Interviewer: Which surface of the target does this nanobody cover?

Designer: It covers a helix and the neighbouring strands and loops of an archaeal ASCH domain-containing protein. All structures and outcomes here come from computation, not from experiment.

Interviewer: The target sequence is: MPWISTKSADKLVFGQVIKLEIGKVMRVESFKGDRWVEITKIREDLFKIVESGFKKTTYENVSEKDLKNLLKRIFDEEFPRSHQLRVSIHSS

The starting nanobody is: QLQLVESGGGLVQAGGSMRLSCAASRNVGDYDLGWHRQAPGKQRELVAKILLFIPDYADSVKGRFTISRDNTKNTVYLQMNSLKVEDTAVYYCAAYDYDTERTYWGQGTQVTVSS

Predicted starting complex, target first:
């Protein structure tokens, strides 16, 4: 699993997630794995985000146009002190 | 500073294959790595790039070229199959750093496809 810098993680993850095959999930997690975010591509221009850490929230029906800013907010909330995040892709 | 060194270029017959390599002087695991090319009298164009897991290709090379990376060697590769005369160009390795928004370039390697 590659490690990415938290500083630009929202931009990097956004660029990957919009190119996922339908039904794939990108997972982003803290160093210990106790906080994580999963982004699923449901269909073209439709995403689901699951946040589990300081908050436990599911975001349904997220369009591509709203995705970038939402990821920034979620990553700022869940990874405020992280320097590196672990990323992976899997099937839902 | 990040240094990129291309290798593997040369002369090849049309229909042939060639593999380019680009070695980075340090860890580039979270960089957008890519290949661009510039033919005589033309603008430099993107050929292929790969960010983390997902490659992206110019339409002119889809199905013929494959980009891959080996993170243990800090190296990105371009496998070029079914080469055409119009693939003749100087090929440049590029690495984009999302943190600094800076692009690093190699010095290029010549690929010449003869008919």
């Amino acid at each position: 699993m590659p490690w990415i810098s938290t500083k630009s993680a929202d931009k990097l993850v956004f660029g990957q997630v919009i190119k996922l095959e339908i039904g794939k999930v990108m997972r982003v997690e803290s160093f210990k794995g106790d906080r994580w975010v999963e982004i699923t591509k449901i269909r073209e221009d439709l995403f689901k985000i699951v946040e589990s850490g300081f908050k436990k929230t599911t975001y349904e029906n997220v369009s591509e146009k709203d995705l970038k800013n939402l990821l920034k907010r979620i990553f700022d909330e869940e990874f405020p002190r992280s320097h590196q995040l672990r990323v992976s892709i899997h099937s839902s | 500073q990040l240094q990129l060194v291309e290798s593997g270029g040369g002369l090849v017959q049309a229909g042939g294959s060639m593999r380019l390599s680009c070695a980075a002087s340090r860890n580039v695991g979270d960089y957008d790595l890519g290949w661009h090319r510039q033919a005589p009298g033309k603008q430099r164009e993107l050929v292929a790039k790969i960010l983390l897991f997902i490659p992206d290709y110019a339409d002119s090379v889809k199905g013929r070229f494959t980009i891959s990376r080996d993170n243990t060697k800090n190296t990105v590769y371009l496998q070029m199959n079914s080469l055409k005369v119009e693939d003749t160009a100087v090929y440049y390795c590029a690495a984009y750093d999302y943190d600094t928004e800076r692009t690093y370039w190699g010095q290029g390697t010549q690929v010449t496809v003869s008919s």

Numbering runs sequentially along each chain, not by an antibody scheme. What does the replacement D56E in the binder's CDR2 do?

Designer: Computed binding stays about the same. Either acid forms a salt bridge with target K19, and the longer glutamate also rests against it, but binder Y98 loses its backbone hydrogen bond to target S8. The starting design stays.

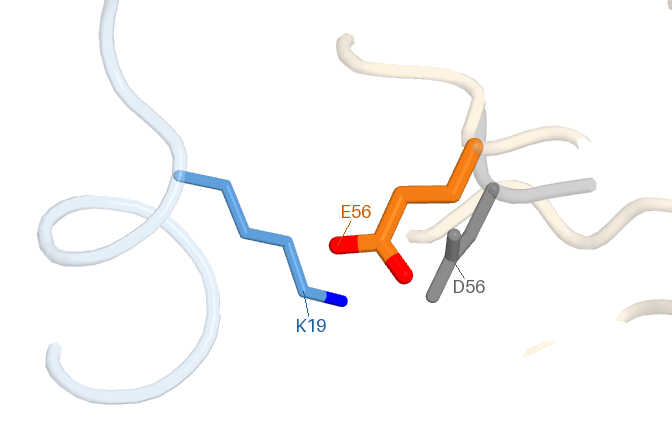
D56E beside target K19, with the old side chain gray, the new one orange and target residues blue. These views use one predicted model apiece and draw its polar contacts as dashes; the description keeps to bonds found in a majority of the models.

Interviewer: What about F53Y+Y98K, in CDR2 and CDR3?

Designer: This mutant is predicted to bind more weakly. Binder F53 lies against target P2, V87, S88 and I89, a largely nonpolar patch that may not suit an added hydroxyl. Y98 bonds to target S8 through its backbone. The mutant cannot be placed reliably, and neither replacement can be singled out.

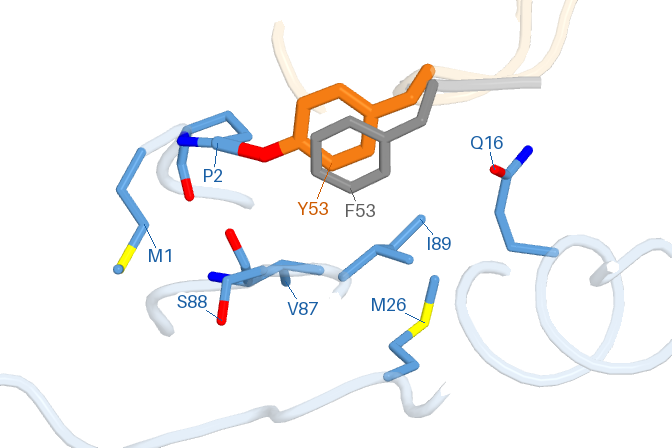
F53Y among target P2, V87, S88 and I89.

Interviewer: And D32E in CDR1?

Designer: Computed binding goes up. The aspartate has no stable partner, whereas glutamate, one carbon longer, reaches target K19 to form a salt bridge. Binder I54 gains a backbone hydrogen bond to target Q16, although L51 loses its packing there and Y98 its bond to target S8. This becomes the best design so far.

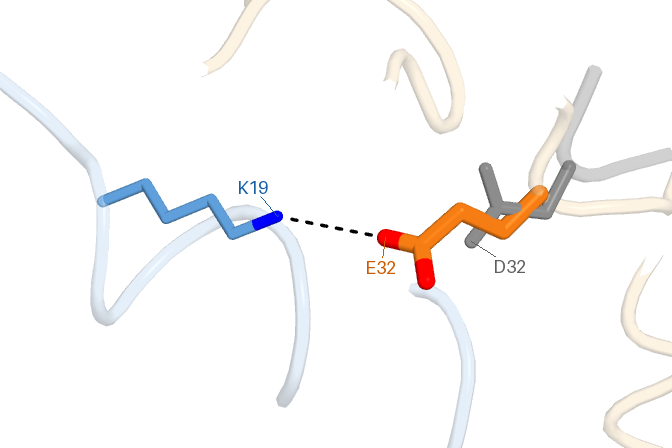
D32E beside target K19.

Interviewer: With E32 carried forward, how does L51G in CDR2 fare?

Designer: It is expected to reduce affinity sharply. Leucine sits against L12 and G15 of the target helix, and the mutant has no dependable pose. Glycine probably leaves that surface uncovered and may loosen the loop.

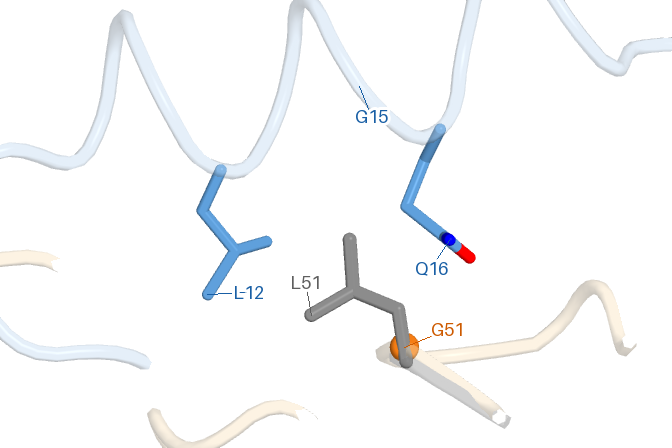
L51G with target L12, G15 and Q16.

Interviewer: What happens with L52N+I54Q in the same loop?

Designer: Computed binding goes down steeply. Binder L52 touches target I4 and Q16, while I54 nestles among target Q16, K19, L20 and I89. The new contacts are uncertain, but two polar amides are presumably poor substitutes for that hydrophobic packing.

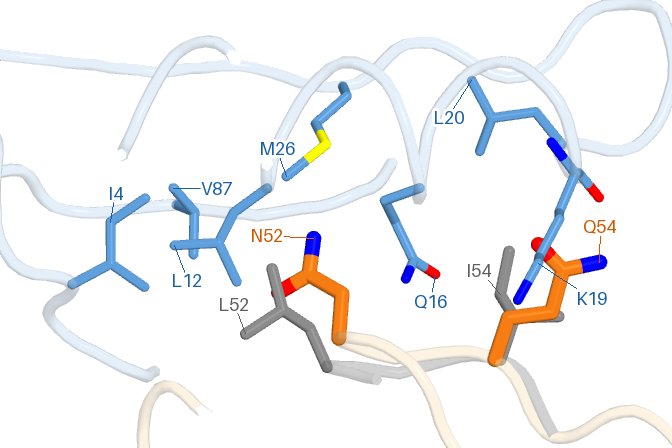
L52N+I54Q laid onto the earlier design's pose, with target I4, Q16, K19 and L20.

Interviewer: And D30V in CDR1?

Designer: It is predicted to bind more weakly. Aspartate hydrogen-bonds to the backbone of target S5, which a valine side chain cannot do. Without a trustworthy pose, it is unclear whether that bond or valine's shape matters.

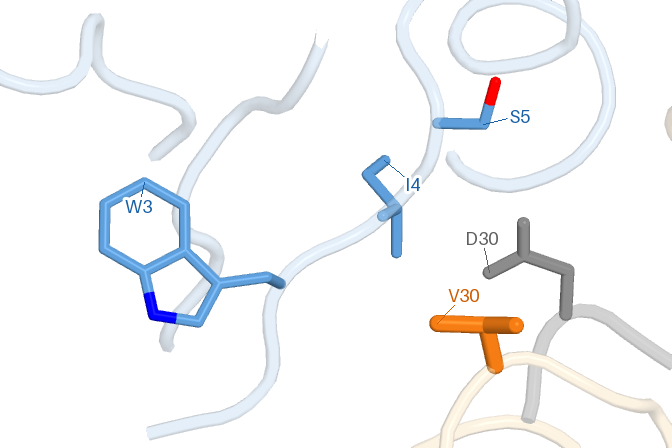
D30V near target W3, I4 and S5.

Interviewer: What does L51N do?

Designer: Computed binding drops a long way. Asparagine is close to leucine in size but polar, so it likely covers target L12 and G15 poorly. Its own placement is unresolved.

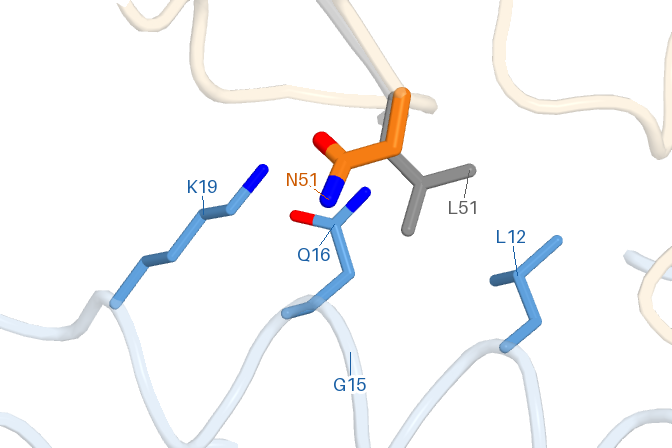
L51N with target L12, G15, Q16 and K19.

Interviewer: How about I54L+D99S?

Designer: The pair is expected to reduce affinity. Leucine changes the branching of a side chain fitted against target Q16, K19, L20 and I89, while serine removes the CDR3 charge that pairs with target K7. Either could be responsible, and no reliable structure emerges.

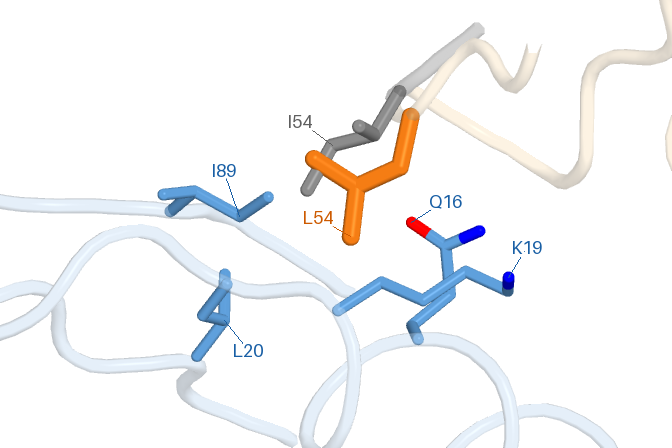
I54L among target Q16, K19, L20 and I89.

Interviewer: And L52E?

Designer: This mutant is predicted to bind much more weakly. Its arrangement is uncertain, but burying a charge where leucine meets target I4 and Q16 is probably costly, because a carboxylate must shed its water.

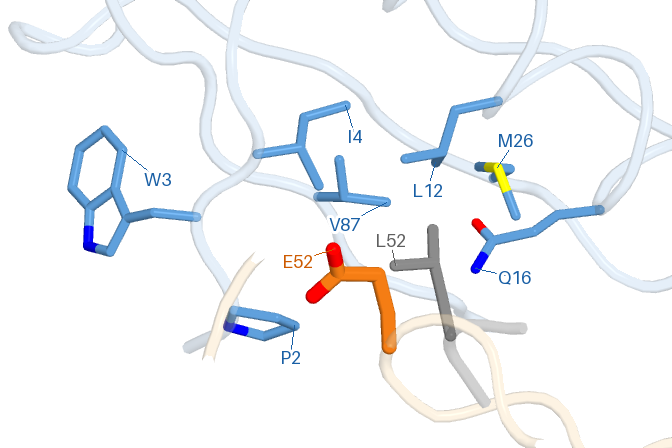
L52E with target I4, L12, Q16 and V87.

Interviewer: What about E101A in CDR3?

Designer: Computed binding goes down. Glutamate forms a salt bridge with target K11, and alanine makes no lasting contact. Binder E32 also loses its bridge to target K19, and I54 its hydrogen bond to target Q16, suggesting that this charge pair steadies the wider interface.

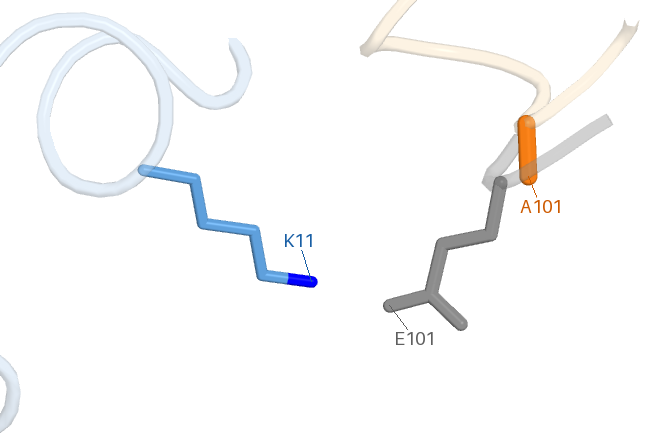
E101A beside target K11.

Interviewer: What does D56E do with E32 present?

Designer: Here it is expected to enhance affinity. In this background D56 has no persistent contact, while glutamate lies against target K19 and forms a salt bridge. That may explain the difference from the starting design, where aspartate already makes the bridge. The best design so far now carries D32E+D56E.

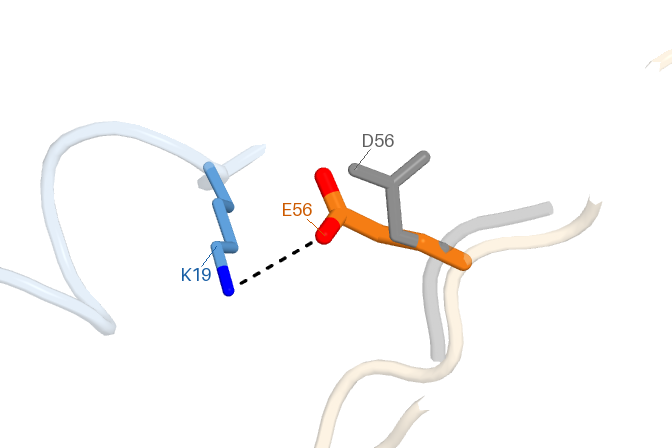
D56E next to target K19.

Interviewer: From there, how does I54L+E56Y fare?

Designer: Computed binding falls sharply. Tyrosine cannot keep the salt bridge to target K19, and leucine may disturb the fit against target Q16, K19, L20 and I89. The mutant has no credible pose, and the two effects cannot be separated.

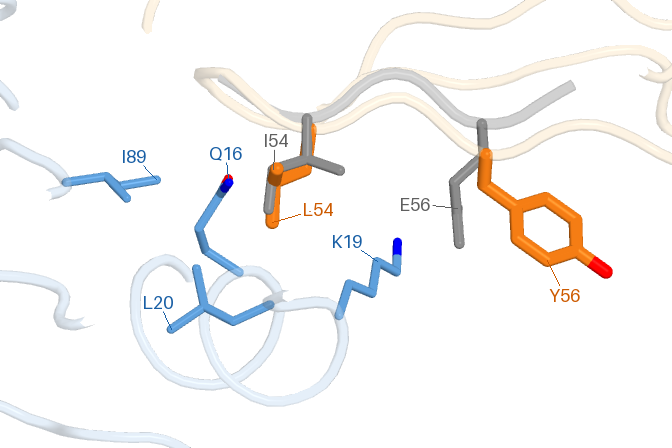
I54L+E56Y with target Q16, K19, L20 and I89.

Interviewer: And E56W alone?

Designer: It is predicted to bind far more weakly. A bulky neutral ring replaces the acid paired with target K19. Lost charge and crowding are both plausible causes, though the ring's position is unknown.

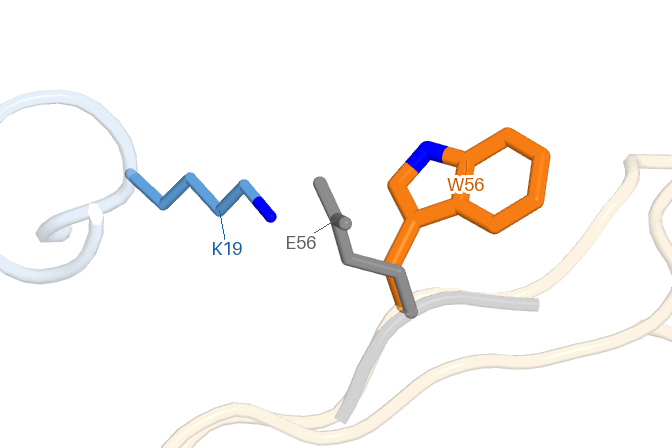
E56W beside target K19.

Interviewer: What happens with D30N+L51A?

Designer: Computed binding goes down. N30 keeps the hydrogen bond to target S5's backbone and adds one to K7's, while its packing shifts from target I4 to S5. Alanine retains contact with target Q16 but loses L12 and G15. Binder L52 and F53 gain backbone bonds to Q16, and F53 meets target M26. Reduced helix coverage may outweigh these gains, but neither replacement is tested alone.

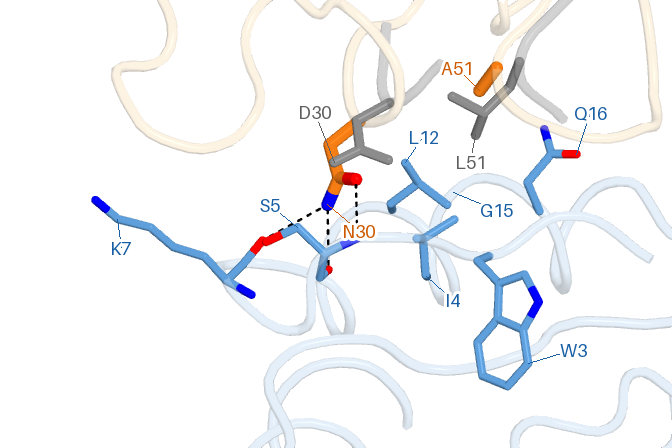
D30N+L51A with target I4, S5, K7, L12, G15 and Q16.

Interviewer: And G29V+D30G in CDR1?

Designer: This mutant is predicted to bind much more tightly, and becomes the best design so far. G29 has no regular contact, and valine only grazes target P2 and W3. G30 gives up aspartate's contacts with target I4 and S5 and just brushes L12. Elsewhere, binder L52 gains packing against target V87, and Y98 and D99 gain hydrogen bonds to target S8. The local contacts do not explain the gain; perhaps the pair lets the other loops settle better.

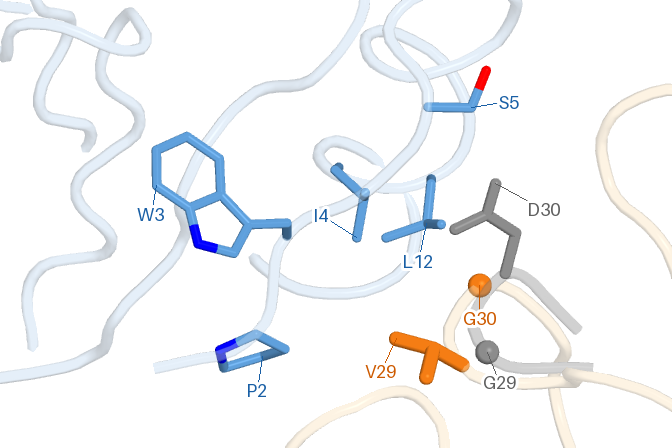
G29V+D30G near target P2, W3, I4, S5 and L12.

Interviewer: On that design, what does I54R do?

Designer: It is expected to reduce affinity greatly. Isoleucine fits among target Q16, K19, L20 and I89. Arginine yields no convincing pose, and probably brings an unwelcome positive charge to a hydrophobic site beside a lysine.

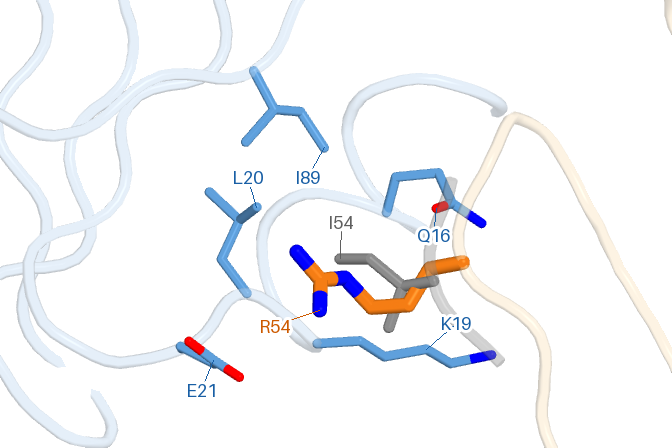
I54R among target Q16, K19, L20, E21 and I89.

Interviewer: And L51T?

Designer: Computed binding goes down. Threonine keeps the packing against target L12 and Q16 and the backbone bond to Q16, but misses G15. Binder L52 and F53 gain contacts, while E32 loses its bridge to target K19 and I54 its bond to Q16. The shorter side chain may shift how the loop sits.

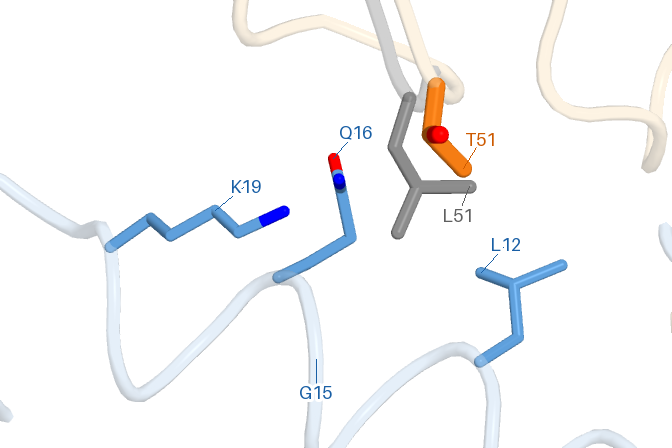
L51T with target L12, G15, Q16 and K19.

Interviewer: Which design is best overall?

Designer: The one carrying G29V+D30G+D32E+D56E. It is predicted to bind much more tightly than the start, with moderate confidence in the modelled interface. Its sequence is: QLQLVESGGGLVQAGGSMRLSCAASRNVVGYELGWHRQAPGKQRELVAKILLFIPEYADSVKGRFTISRDNTKNTVYLQMNSLKVEDTAVYYCAAYDYDTERTYWGQGTQVTVSS

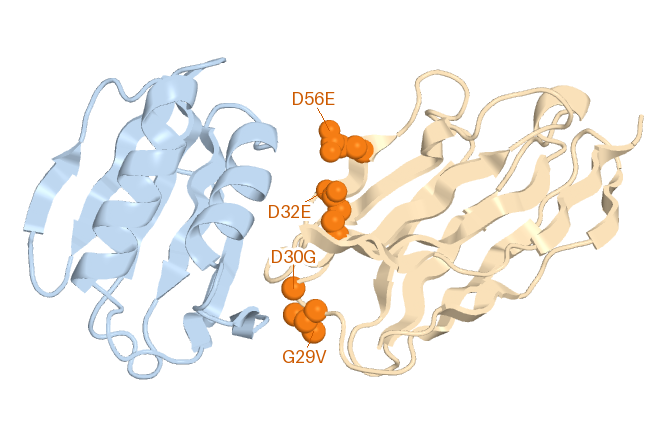
The final complex, with the target pale blue, the binder pale orange and side chains that differ from the start as orange spheres.

Interviewer: So what does this target want from a binder?

Designer: The predictions favor a hydrophobic CDR2 bordered by acids. Binder L51 covers the target helix, L52 spans target L12 and V87, F53 lies along the V87 to I89 strand, and I54 sits by target L20 and I89. Glutamates at binder positions 32 and 56 reach target K19, E101 pairs with target K11, and Y98 and D99 hydrogen-bond to target S8. In CDR1, V29 and G30 are favored as a pair, despite making little contact.

The predictions argue against small or polar residues at binder position 51, glutamate at 52, arginine at 54, bulky aromatics at 56, and removing the acid at 101.